Designing a minibinder for a bacterial DUF4286 protein

An arginine stands out on this site of a bacterial DUF4286 domain-containing protein. Long and positively charged, it extends from a helical surface shared with two phenylalanines, beside a stretch of strand.

The target sequence: MNLSPVYYEVNIEVQKDIYEEYMAWLQAHIQKMLAIPGFEKADLSEKNARGKYQLVVLYQLASKDYLDQYFENHAPLMRQEAFTRFGEKVKIERRILEA

The starting 86-residue minibinder: SLNLSDEEAFEFLLRMAKYGFYGPLIEVLAIVYRFYKKGLFDLLKEYFAHFNEDQKYEFLSEFKGFLKNNGVKNWEEIIEKIKELM

Backbone model:
Amino acid sequence: MNLSPVYYEVNIEVQKDIYEEYMAWLQAHIQKMLAIPGFEKADLSEKNARGKYQLVVLYQLASKDYLDQYFENHAPLMRQEAFTRFGEKVKIERRILEA
Amino acid sequence: SLNLSDEEAFEFLLRMAKYGFYGPLIEVLAIVYRFYKKGLFDLLKEYFAHFNEDQKYEFLSEFKGFLKNNGVKNWEEIIEKIKELM
Repeated sequence: MNLSPVYYEVNIEVQKDIYEEYMAWLQAHIQKMLAIPGFEKADLSEKNARGKYQLVVLYQLASKDYLDQYFENHAPLMRQEAFTRFGEKVKIERRILEA
Repeated sequence: SLNLSDEEAFEFLLRMAKYGFYGPLIEVLAIVYRFYKKGLFDLLKEYFAHFNEDQKYEFLSEFKGFLKNNGVKNWEEIIEKIKELM
């Protein structure tokens, strides 16, 4: 049985006044994500342009089943923390990319 | 929260969709379940119209987890109804 990796892409637009605080929080948050079963790698990219503060986090997971377990068992609580701290000062869009 | 009117709760859902928190907070999941139980399906359909296909998939997995964690025995039936509204 061969597992195919899956990628979970998180696109984040962040208001300027909280960008440095958000970046520090995000780096710690990514380490928490990497401790979740099936998360193998994360790549953080800054895509800032035209006065927009944009970040892309690309997570690699071992399989789609691990991503499903993340959604079902972890995601709502992980997102509650982000919302509590930053609220509507961030805008998030997500993609699932299969090989 | 349970203290919001249906109109206030729907406005909260739309705000969360605008800012990308529709893949979702626990409060969002609770409101969606509340709207399901009340038969407010046109409002749910309007809410889900903001989702791309990946976000629909993600929401269904998260909502399944929420229903199961709250002891909702007919969660499969509810998930199938939510899929129809997407």

That arginine is target R79. Target residues are always labelled as such, and all others belong to the binder. Each round edits the best design so far, called the current lead. All structures and binding changes here are computed from modelled interfaces, not measured.

Q: Round 1 makes E58D and K68Y in helix 4. What happens?

A: Predicted affinity is much lower. E58 normally hydrogen-bonds to target Y8, touches target F71 and forms salt bridges with target R79 and R94, while K68 pairs with target E72. The variant cannot be placed reliably, so its contacts are unknown.

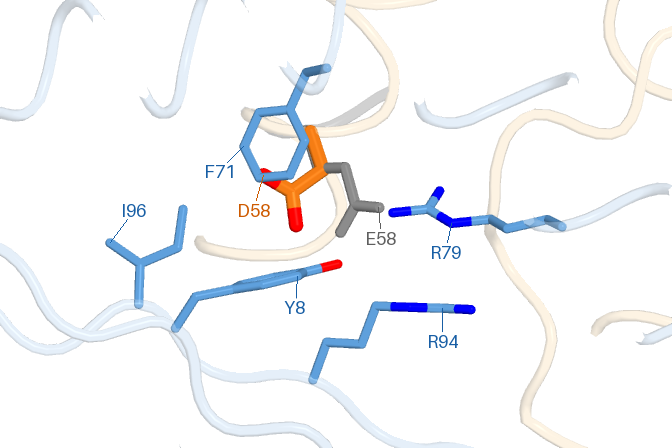
E58D overlaid on the earlier pose, with the old side chain gray, the new one orange and target Y8, F71, R79 and R94 blue. Dashes in these pictures mark polar contacts in a single prediction; the text goes by what most predictions agree on, which may be fewer bonds.

Q: What about E58D with N52Y?

A: This pair is predicted to be very harmful, and the binding position is again uncertain. Loop residue N52 has no steady contact to lose, so suspicion falls on aspartate being too short for E58's partners.

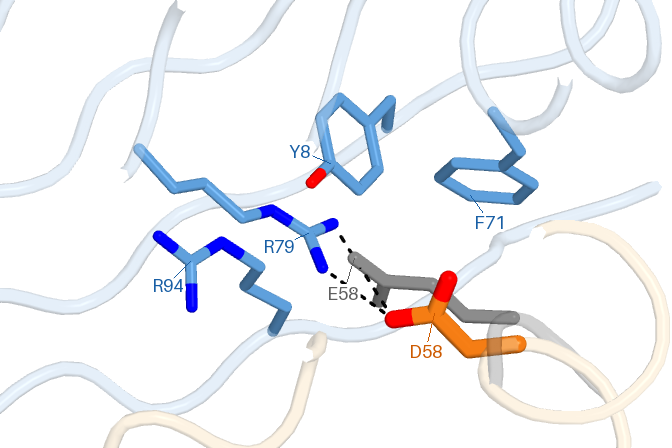
E58D beside target Y8, F71, R79 and R94.

Q: How do F21Y and E58Y fare?

A: Predicted affinity is lower. Loop residue F21 nestles against target F83, V90 and I92, whereas Y21 only grazes the last. Y58 rests against both target arginines but cannot form salt bridges.

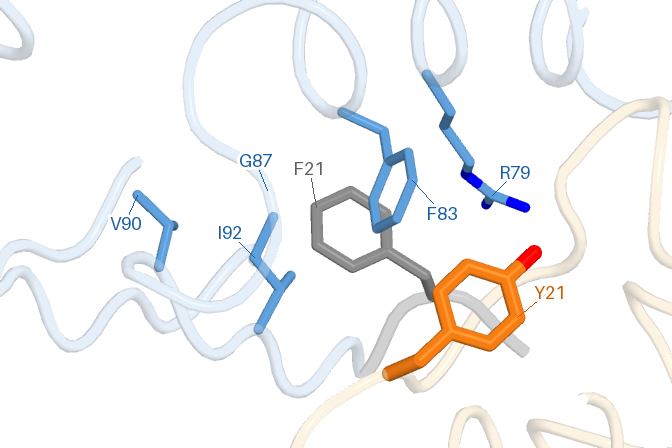
F21Y near target F83, V90 and I92.

Q: What does E62S do alone?

A: Predicted affinity is much higher, and this becomes the current lead. In helix 4, E62 lies against target F71, A75 and P76 and pairs with target R79. Serine instead hydrogen-bonds to the backbone of target F71. A small side chain probably fits well enough here to outweigh the lost salt bridge.

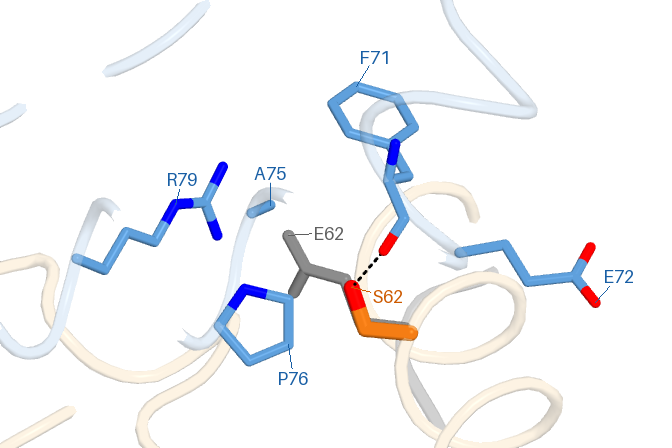
E62S among target F71, A75, P76 and R79.

Q: Round 5 combines Y57R, S62R and K64E. What follows?

A: The trio is predicted to be very harmful, leaving no dependable model of the complex. It removes Y57's ring from target K64, D68 and F71, enlarges position 62, and reverses the charge pairing binder K64 with target E72. Any of these could matter.

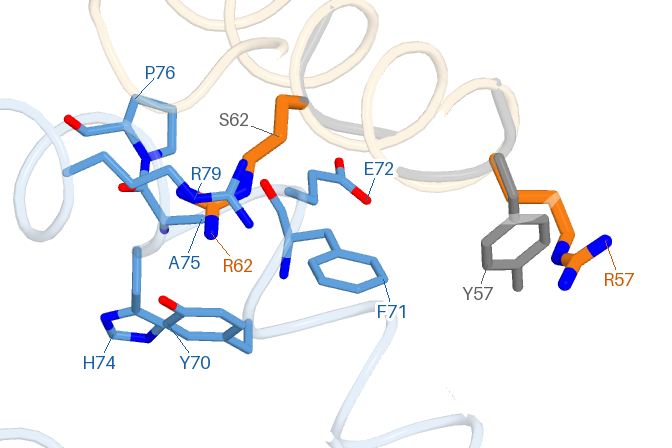
Y57R and S62R overlaid on the earlier pose, near target F71, E72 and R79.

Q: What comes of P24E with E58Q?

A: Predicted affinity falls sharply. Loop position 24 gains a salt bridge to target R79, while position 58 trades its own for a hydrogen bond. An acid in the loop apparently cannot stand in for E58.

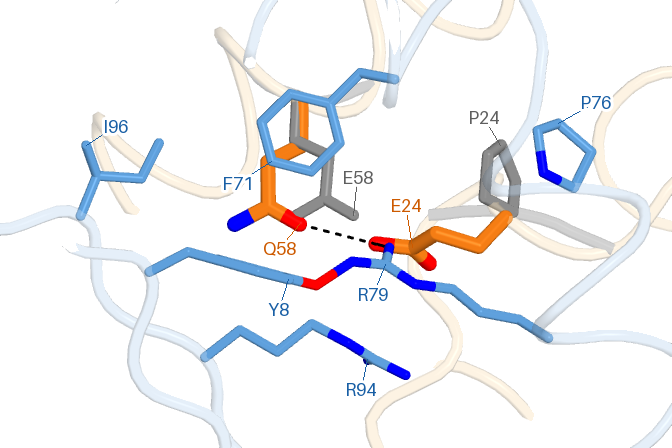
E58Q and P24E around target F71, P76, R79 and R94.

Q: And M16I, in helix 1?

A: It is predicted to be harmless but no help, so it is not kept. Either hydrophobic side chain leans on target F83.

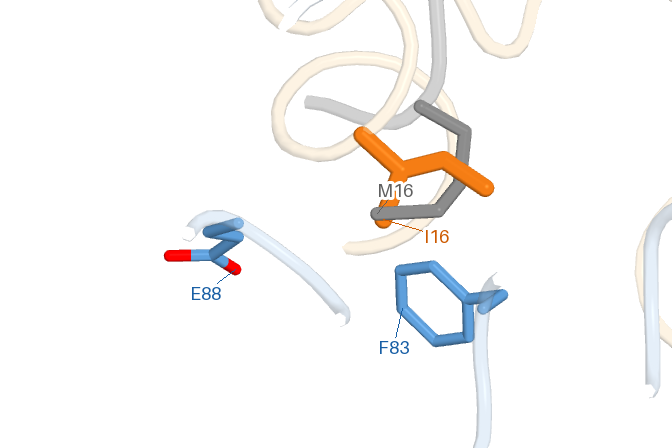
M16I beside target F83 and E88.

Q: Where do Y22W, Y57I and E58Y take the design?

A: Predicted affinity is much lower, with no trustworthy binding arrangement. Loop residue Y22 only brushes target R94, so likelier causes are losing Y57's hydrogen bond to target D68 and E58's salt bridge to target R79.

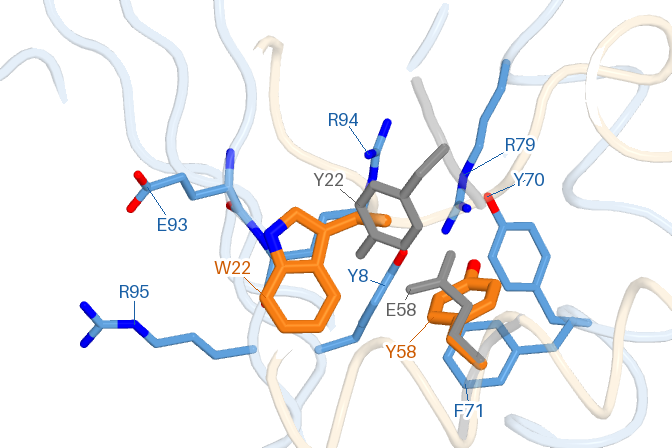
E58Y and Y22W overlaid on the earlier pose, near target Y8, F71, R79 and R94.

Q: Round 9 brings R15E, P24S and D54Y. What is the effect?

A: Together they are predicted to be very harmful. In helix 1, R15's salt bridge with target E88 gives way to two neighboring negative charges, which probably repel. Y54 touches target R95 and I96 but lacks D54's hydrogen bond to the latter's backbone. S24 settles against target R79.

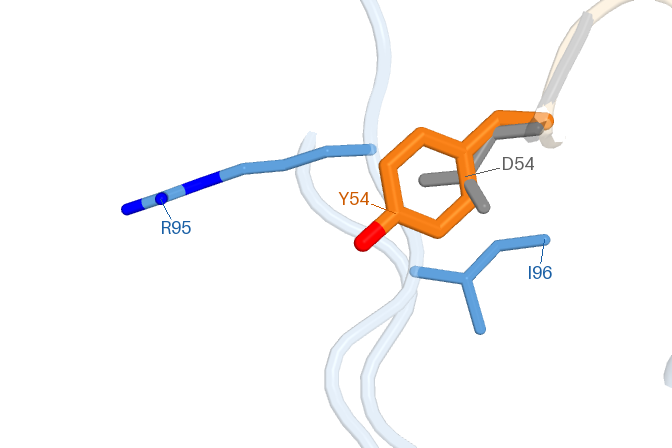
D54Y beside target R95 and I96.

Q: How about F21S and D54E?

A: Predicted affinity is about unchanged, and the current lead stays. S21 swaps hydrophobic packing for a hydrogen bond to the backbone of target V90, while E54 only skims target R95 and I96. New contacts from Y22 to target R79 and A82 may compensate.

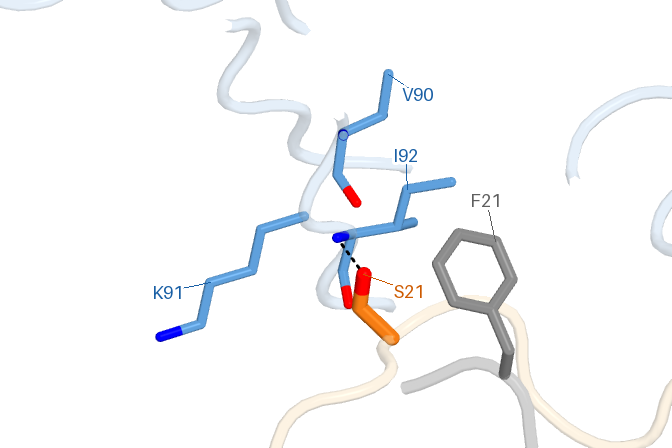
F21S near target V90, K91 and I92, with the old binder overlaid on the new pose.

Q: What happens with R15Q, G23K and K64R?

A: Predicted affinity drops steeply, and the variant's placement is unresolved. Glutamine cannot keep R15's salt bridge to target E88, lysine may crowd the loop near target R79, and arginine reshapes the partner of target E72. Their effects cannot be separated.

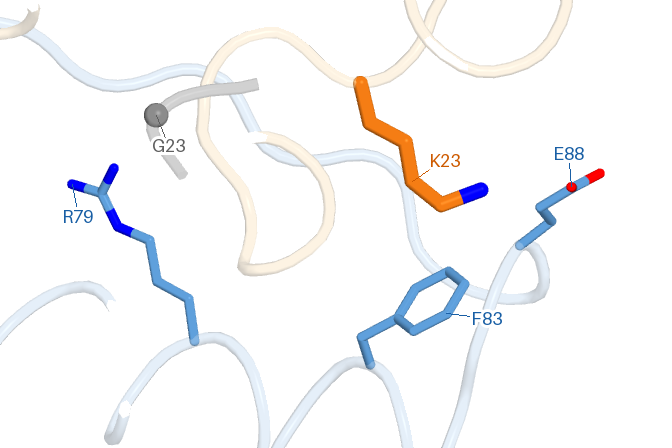
G23K overlaid on the earlier pose, near target R79, F83 and E88.

Q: Round 12 tries S62F. How does it do?

A: The edit is predicted to be very harmful. The ring touches target F71, A75 and R79, but serine's hydrogen bond to the target backbone is gone. This supports a preference for something small and polar.

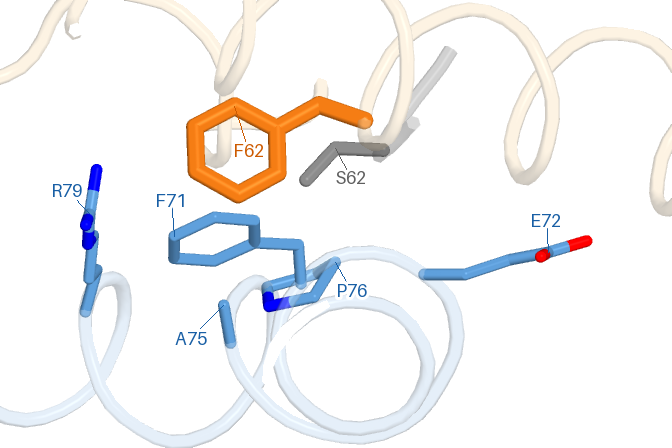
S62F among target F71, A75 and R79.

Q: What about S61E, next door?

A: Predicted affinity is much lower. Glutamate still touches target F71 but sits near the acidic target D68 and E72, and binder K64 loses its salt bridge to the latter. Charge repulsion is the likely cause.

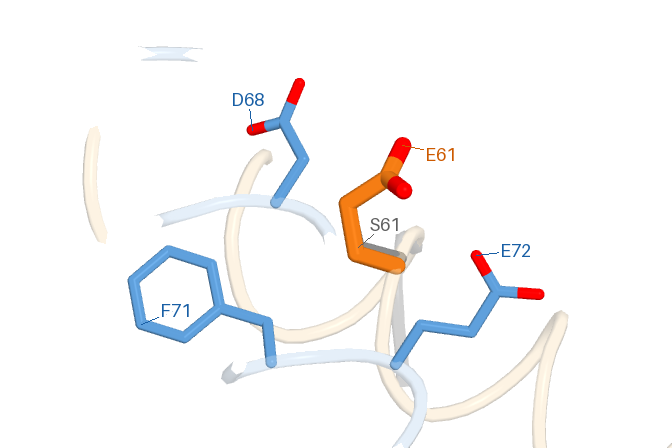
S61E beside target D68, F71 and E72.

Q: How do Y19F, P24G and L25S compare with the current lead?

A: They are predicted to be harmful. In helix 1, F19 keeps the backbone hydrogen bond with target I92 but loses contact with target K91, and position 24 remains peripheral. L25 covers target R79, Q80 and F83, while serine reaches only target Q80, so reduced packing may explain the decline.

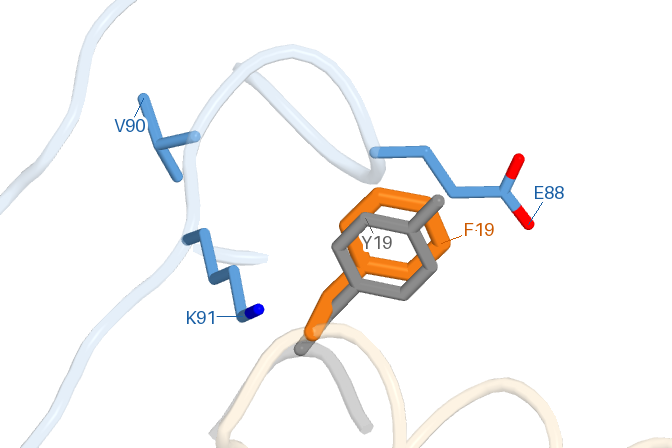
Y19F near target E88, V90 and K91.

Q: What do I26D and S61L do together?

A: Predicted affinity is higher, and both edits join the current lead. L61 lies against target D68 as well as target F71, while loop position 26 largely lets go of target P76 and L77. Leucine plausibly adds packing without glutamate's repulsion, though neither edit is tested alone.

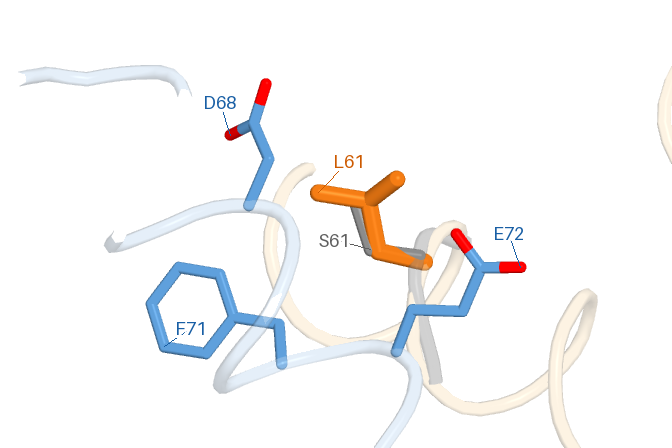
S61L beside target D68, F71 and E72.

Q: How does M16I behave in this new background?

A: Predicted affinity again holds about level, and methionine stays. Isoleucine preserves the contact with target F83.

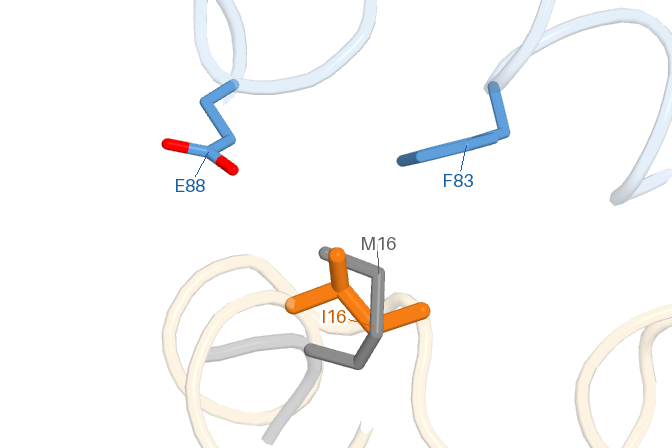
M16I next to target F83 and E88.

Q: Round 17 makes Y19L, L25E and K64Q. What results?

A: The set is predicted to be helpful and is carried forward. L19 retains its contact with target E88 and backbone bond with target I92, E25 shifts to target P76, and Q64 replaces the salt bridge to target E72 with a hydrogen bond. Elsewhere, M16 reaches target E88, P24 meets target F83 and N52 bonds to the backbone of target R94. The contacts single out no cause.

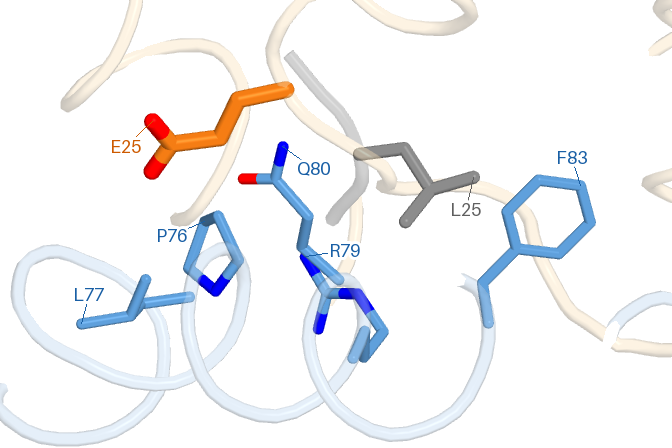
L25E near target P76, R79, Q80 and F83.

The best design overall carries Y19L, L25E, I26D, S61L, E62S and K64Q. Its interface is confidently modelled, and its predicted affinity is much higher than the starting design's.

Its sequence: SLNLSDEEAFEFLLRMAKLGFYGPEDEVLAIVYRFYKKGLFDLLKEYFAHFNEDQKYEFLLSFQGFLKNNGVKNWEEIIEKIKELM

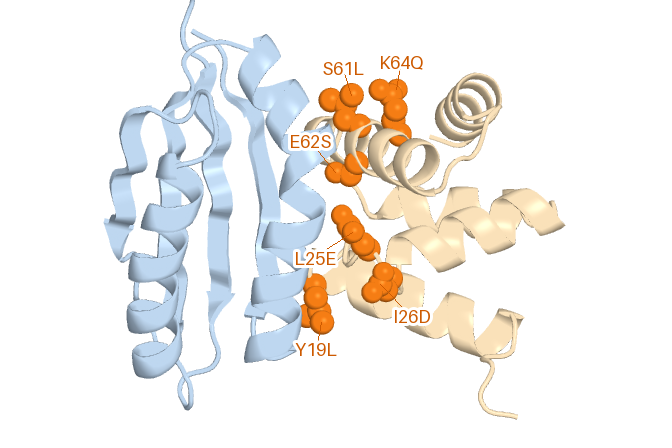
The final complex, with the target pale blue, the binder pale orange and side chains that differ from the start as orange spheres.

The predictions favor a binder whose helix 4 carries the interface around target F71 and R79. The clearest preference is for a small, hydrogen-bonding serine at 62. Glutamate at 58 appears to be the preferred partner for target R79, although every replacement comes with other edits. Position 61 suits an uncharged side chain such as leucine. Alongside these, the best design keeps Y57 against target D68, with Q64 and K68 facing target E72.

Farther out, R15 pairs with target E88, methionine or isoleucine at 16 covers target F83, and positions 19, 52, 54 and 55 hydrogen-bond to the target's strand backbone. The predictions argue most directly against bulk at 62 and an acid at 61 and, more tentatively, against replacing R15, Y57 or E58.